Q: A phenylalanine on one helix of the target, a DUF488 domain-containing protein, lies against both helices of my 66-residue minibinder.

The target: MEIATIGFTRTSAESFFGRIAESGVAEVWDVRLKKSSQLAGFAKQGDLKYFLESLCGVSYVEVPELAPEAGLLKAYRAKSICWDDYQDAYLNLIRTRRVEQVLNAPLNGSGIALLCSEDTPGQCHRRLAAEYLQQHWKGVVVRHL

The starting binder: QSAEEKYYKTPRQLRLAREAQRLQRKGWRIIFRYEASRDPGERARLMRQISRVARQYQAVMRRLAA

Predicted complex (target, then binder):
């Protein structure tokens, strides 16, 4: 099974939807804390679900269990904590939530794409979530779109 | 989409797959215009166009699955 990651920032709608459609994933898992914000203009939650399901043939799934806590994200964005502290706190959060036991991979072994707003996975919770699930679910390969 | 092209072997299947890809890209370009617009009337018109293209795409995909 493949866990892909993808972000909205600094991308066109054609590039974003094209990467998802070409990836072969069955589901896009939205791991954003705030899903109602206008990300890249096309990311209003209801519109995003419709566009993915209607024009990419993939399911849109909200996964709040993988979203960061508001206070943690705020502290990192304000530079009150460094990335390493954010990373440790986020991983502890999803471990405490038992996300590897609560969440279910797609039944037929189809891939998922973890969606957040950042343009790169390097300092984003989507990468941490993908690597955490890879450690706990068998046969997972991670790919950043 | 190239992944879909790997699965379609007959000339008819390939033709339908290419039409599906064309419709997807057309829809994504209209989404770009929709998101760039601040005029509620234009946004409503563009959403109707997106919906029309989406229905055409879905019809082609059903034919591929048949």
């Amino acid at each position: 099974m493949e866990i892909a990651t993808i972000g909205f920032t600094r991308t066109s709608a054609e590039s974003f939807f094209g990467r998802i459609a070409e990836s072969g994933v069955a589901e896009v898992w939205d791991v954003r804390l705030k899903k109602s914000s206008q990300l890249a203009g096309f990311a209003k939650q209801g519109d995003l679900k419709y566009f993915l399901e209607s024009l990419c043939g993939v399911s849109y799934v909200e996964v709040p269990e993988l979203a960061p806590e508001a206070g943690l994200l705020k502290a990192y964005r304000a530079k009150s904590i460094c990335w390493d502290d954010y990373q440790d706190a986020y991983l502890n959060l999803i471990r405490t939530r038992r996300v590897e036991q609560v969440l279910n991979a797609p039944l037929n072994g189809s891939g998922i794409a973890l969606l957040c707003s950042e343009d790169t996975p390097g300092q984003c919770h989507r990468r941490l979530a993908a690597e955490y699930l890879q450690q706990h679910w068998k046969g997972v390969v991670v790919r950043h779109l | 989409q190239s992944a879909e092209e790997k699965y379609y072997k007959t000339p008819r299947q390939l033709r339908l797959a290419r039409e599906a890809q064309r419709l997807q890209r057309k829809g994504w370009r209209i989404i770009f215009r929709y998101e760039a617009s601040r005029d509620p009337g234009e946004r409503a018109r563009l959403m109707r166009q997106i919906s029309r293209v989406a229905r055409q795409y879905q019809a082609v995909m059903r034919r591929l699955a048949a």

How are mutations to this binder judged?

A: Every structure and outcome here is computed rather than measured, with binding inferred from how well each modelled complex fits together. Your phenylalanine is target F51. Each trial is compared with the working design, the best so far.

Q: Binder Q1, in a loop, grazes target E22, and R48 on binder helix 2 has no steady contact. Would ordering Q1→H + R48→K give me a better binder?

A: No, a predicted equivalent, so the start remains the working design. Neither new residue holds a target contact, which probably explains it.

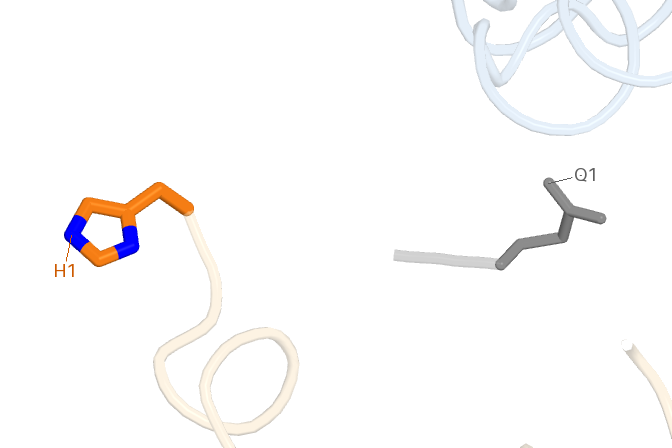
Q1→H, with the old side chain grey and the new orange; target residues, blue in close-ups, are too distant to appear. The close-ups each come from a single predicted structure, whose polar contacts are dashed; a bond that most other predictions lack is treated as absent in the text.

Q: Y57, on binder helix 2, rests against target S54 and L55. What does Y57→G do to engagement?

A: Much weaker engagement is predicted, with no reliable placement of the binder. Glycine presumably removes packing that steadies this end of the interface.

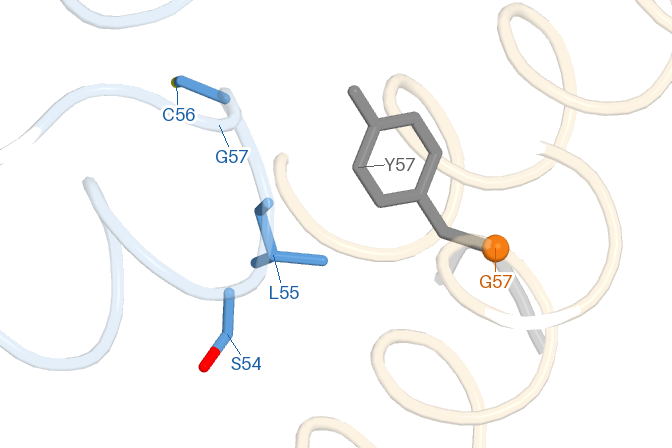
Binder Y57→G beside target S54, L55, C56 and G57.

Q: F32, on binder helix 1, only brushes target A13. Is F32→G an improvement?

A: Yes, a predicted improvement, and it joins the working design. G32 still brushes A13, while binder I31 gains packing against target A13 and F42. Binder W28 loses its packing with target L55, and binder E35 loses target G41 and a hydrogen bond to the F42 backbone. Removing the ring may let the helix settle differently around I31.

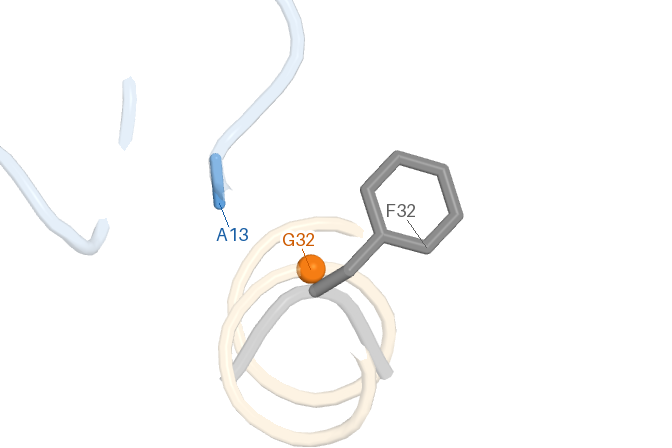
F32→G beside target A13.

Q: On binder helix 1, G27 skims target L55, and I31 nestles among target A13, F17, F42 and F51. Does G27→A + I31→R favour binding or disfavour it?

A: It strongly disfavours predicted binding, and no convincing complex forms. Burying a charge among aromatic rings is a likely cause, though the alanine may contribute.

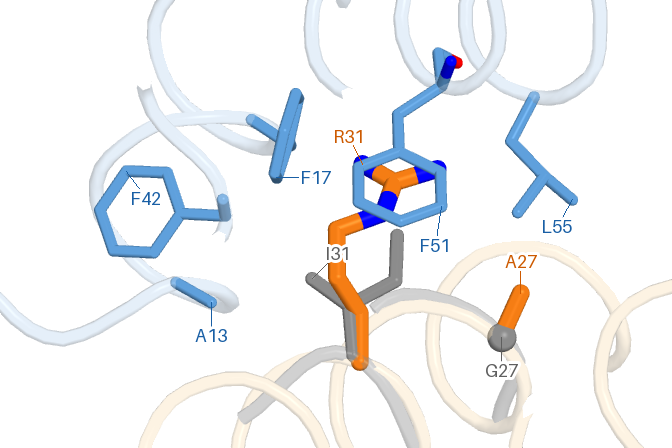
G27→A + I31→R with target A13, F17, F42, F51 and L55.

Q: On binder helix 1, W28 covers target E14, F17, G18, A21 and C56 and hydrogen-bonds to the L55 backbone. Binder Y34 hydrogen-bonds to target D47 and touches F51. Would W28→I + Y34→D make a better binder?

A: No, a far worse one is expected. I28 keeps only target E14, F17 and G18, and D34 has no steady partner. Binder R29 also loses its salt bridge to target E14. Both aromatics supply broad packing and a hydrogen bond, so either loss could matter.

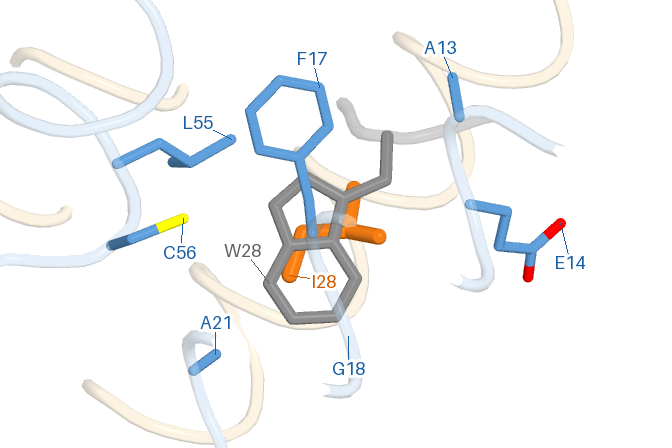
W28→I with target A13, E14, F17, G18, A21, L55 and C56.

Q: I50, on binder helix 2, leans on target F51. What do you predict for I50→W?

A: Probably much weaker engagement, since the prediction finds no dependable binding arrangement. Tryptophan may be too bulky for the space beside F51.

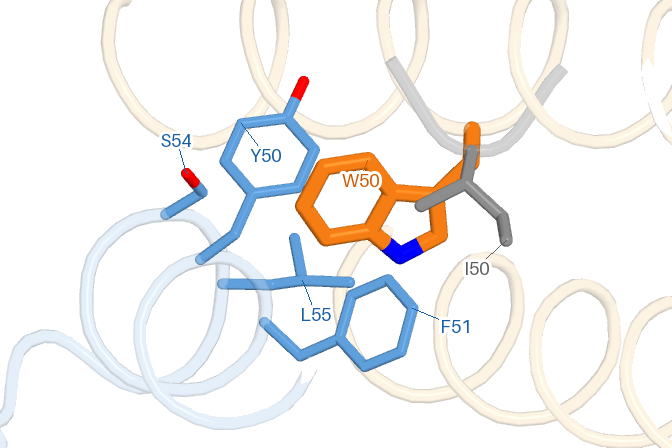
I50→W with target Y50, F51, S54 and L55.

Q: E35, on binder helix 1, lies against target loop residues A40 and F42. S51, on binder helix 2, hydrogen-bonds to target Y50. Does E35→W + S51→E improve binding?

A: No, predicted binding is neither better nor worse. W35 contacts target A13 and F42, E51 trades the hydrogen bond for packing against target Y50, and binder I31 loses target F42. Gains and losses may cancel.

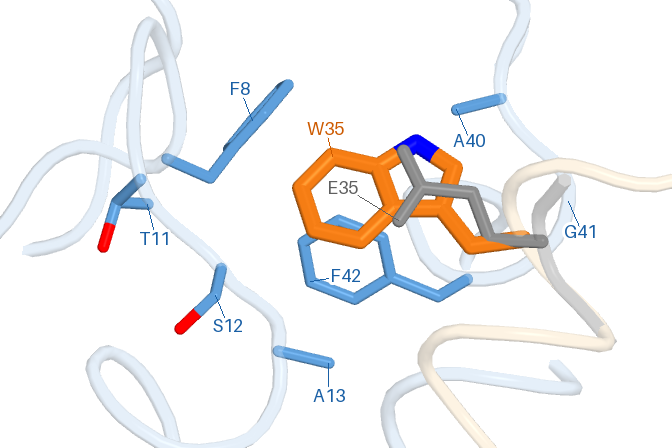
E35→W with target residues including A13, A40, G41 and F42.

Q: Binder loop residue E4 has no lasting target contact. Does E4→N favour binding or disfavour it?

A: Neither, the prediction suggests. N4 also finds no partner, so the lost charge probably matters little.

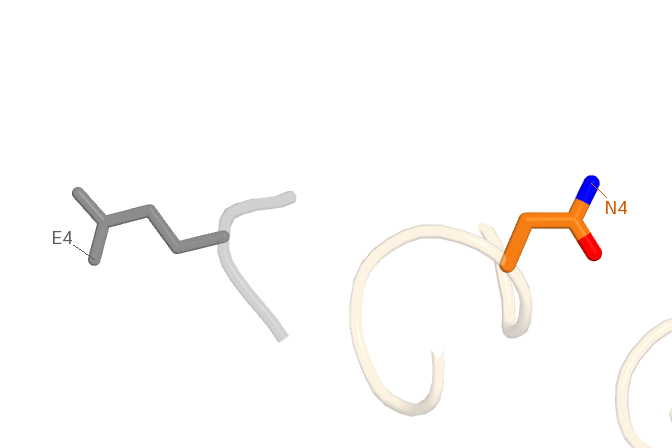
E4→N, with no target residue near enough to draw.

Q: With binder E35 against target A40 and F42, and binder I50 against target F51, would ordering E35→Q + I50→M get me a better binder?

A: No, a far worse one in the prediction. Q35 keeps the same neighbours, while M50 spreads over target Y50, F51 and L55. The contacts alone don't explain the drop. The longer methionine might crowd the interface, but its effect isn't isolated.

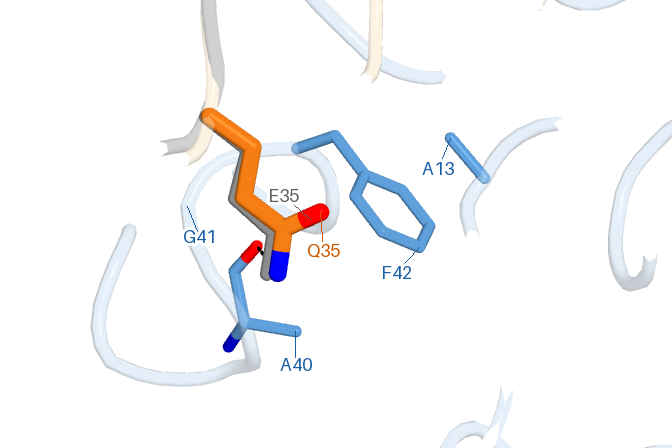
E35→Q with target A13, A40, G41 and F42.

Q: Binder loop residue E5 has no steady partner, and binder E35 still meets target A40 and F42. What follows from E5→P + E35→G?

A: Stronger engagement is predicted, and both mutations join G32 in the working design. P5 makes no steady contact, G35 just grazes target G41 and F42, and binder Y34 gains packing against target D47. Removing an acid near D47 may ease repulsion, although neither mutation can be credited alone.

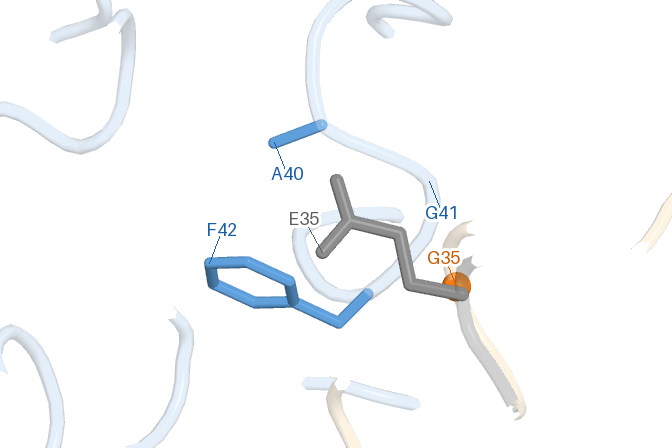
E35→G with target A40, G41 and F42.

Q: S2, in the binder's opening loop, holds no target contact. Is S2→N an improvement?

A: No, modelled binding stays level. N2 brushes target A21 and C56, probably too lightly to matter.

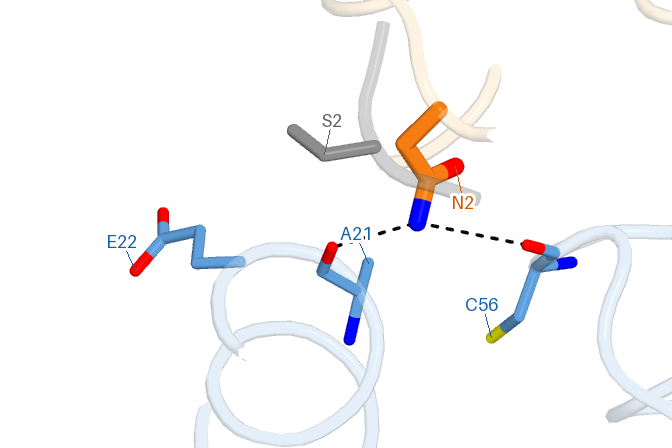
S2→N with target A21, E22 and C56.

Q: Does I50→V, shortening the binder side chain that rests on target F51, favour binding or disfavour it?

A: Neither, going by the prediction. V50 still reaches F51, so a smaller branched hydrophobic residue seems sufficient.

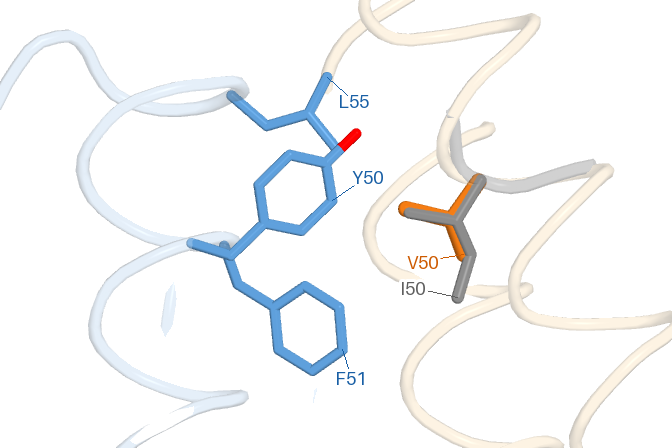
I50→V with target Y50, F51 and L55.

Q: R29, on binder helix 1, lies along target E14 and forms a salt bridge with it. Would R29→V give me a better binder?

A: No, an equivalent one is expected. V29 loses the bridge and scarcely reaches E14. That pairing may be dispensable because binder R25 also pairs with E14.

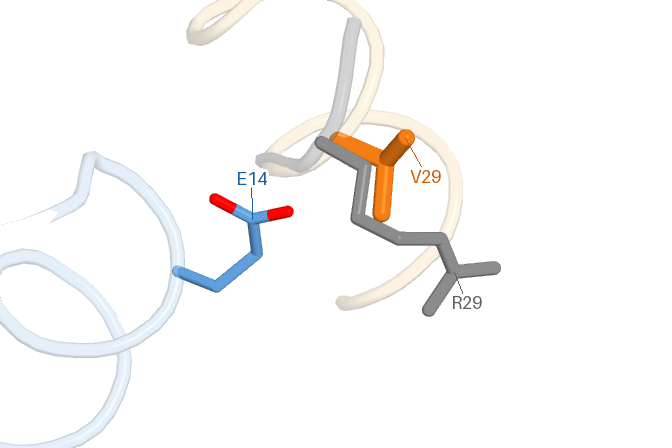
R29→V beside target E14.

Q: Binder Q1 now skims target G24. How would Q1→H alone affect engagement?

A: No change is predicted. H1 has no steady contact, and binder E4 comes near the like-charged target E22 without evident cost. This terminus probably contributes little.

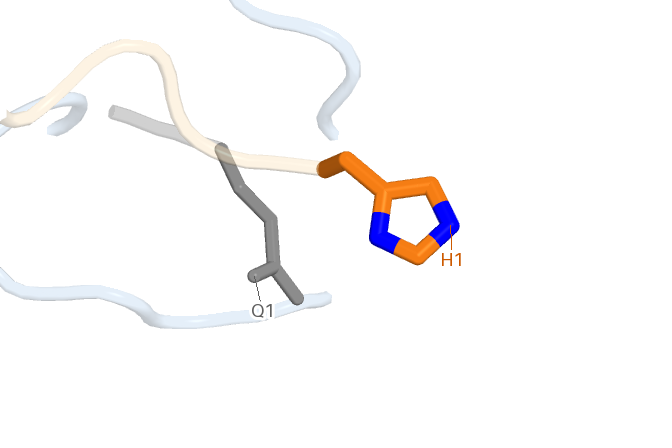
Q1→H, with no target residue near enough to draw.

Q: Returning to binder S2, which lacks a target partner, does S2→Y improve binding?

A: No, computed binding is about the same. Y2 does settle against target A21 and E22, but packing from a presumably flexible end may be worth little.

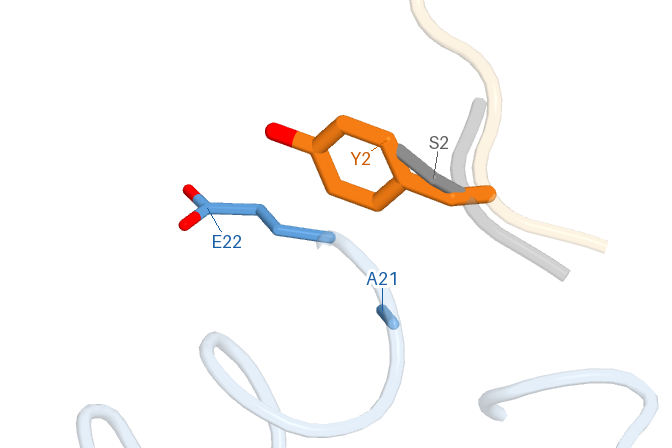
S2→Y with target A21 and E22.

Q: A54, on binder helix 2, sits against target L55. Does A54→L favour binding or disfavour it?

A: It heavily disfavours predicted binding. L54 reaches target Y50, S54 and L55, while binder R25 loses its salt bridge to target E22. The larger side chain may wedge closely fitted helices out of position.

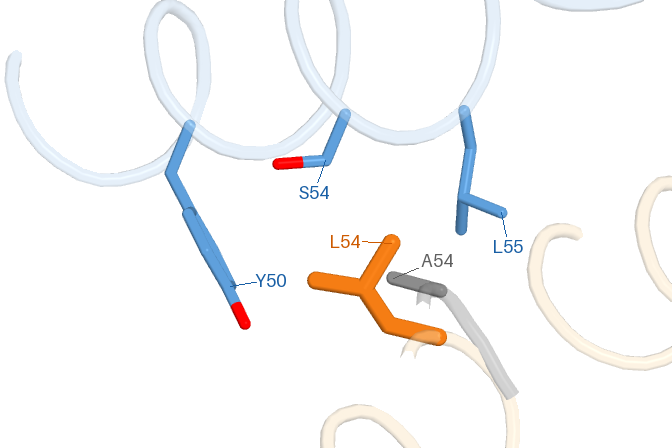
A54→L with target Y50, S54 and L55.

Q: Binder I31 contacts target A13, F17, F42 and F51, and Q58, on binder helix 2, hydrogen-bonds to the target S54 backbone. Would ordering I31→L + Q58→S give me a better binder?

A: No, a much worse one is predicted. L31 keeps the phenylalanines but loses A13, and S58 has no steady contact. Binder R25 loses its bridge to target E14, and binder Y34 and A54 lose packing against target D47 and L55, respectively. Altered branching, the missing hydrogen bond or both could be responsible.

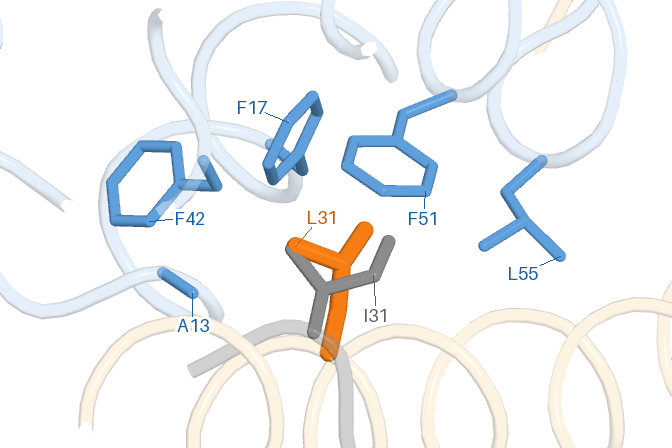
I31→L with target A13, F17, F42, F51 and L55.

Q: Which design ranks highest overall?

A: The one carrying E5→P + F32→G + E35→G. Its predicted binding ranks far above the start, with a confidently modelled interface.

Its sequence: QSAEPKYYKTPRQLRLAREAQRLQRKGWRIIGRYGASRDPGERARLMRQISRVARQYQAVMRRLAA

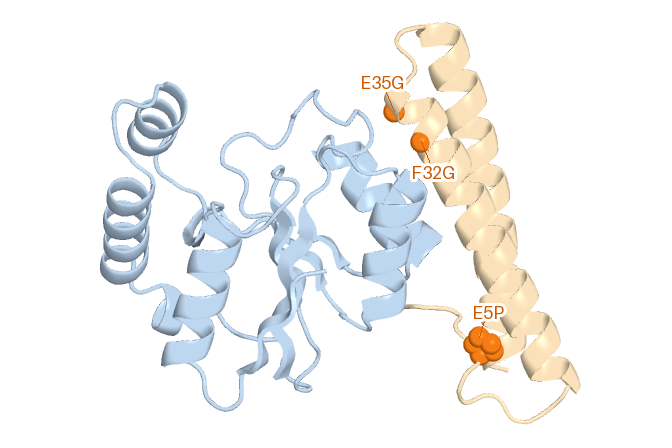
The final complex, with the target pale blue, the binder pale orange and the changed positions as orange spheres.

Q: What does this target want from a binder?

A: The predictions favour closely fitted hydrophobic packing over target F17, F42, F51 and L55, edged with hydrogen bonds. On binder helix 1, that means isoleucine at 31 and the hydrogen-bonding aromatics W28 and Y34, though the evidence for each comes from paired mutations. Glycine is favoured at 32 and, in company with P5, at 35.

On binder helix 2, they favour isoleucine or valine at 50, a small alanine at 54 and tyrosine at 57. Binder Q24 and Q58 bond to the target backbone, binder M47 and S51 meet target Y50, and binder R25 pairs with target E14 and E22.

The predictions argue against bulk at binder positions 50 and 54, glycine at 57 and probably charge at 31, while the substitutions at 1, 2, 4 and 29 make little difference. A snug fit at the centre appears to matter more than extra contacts.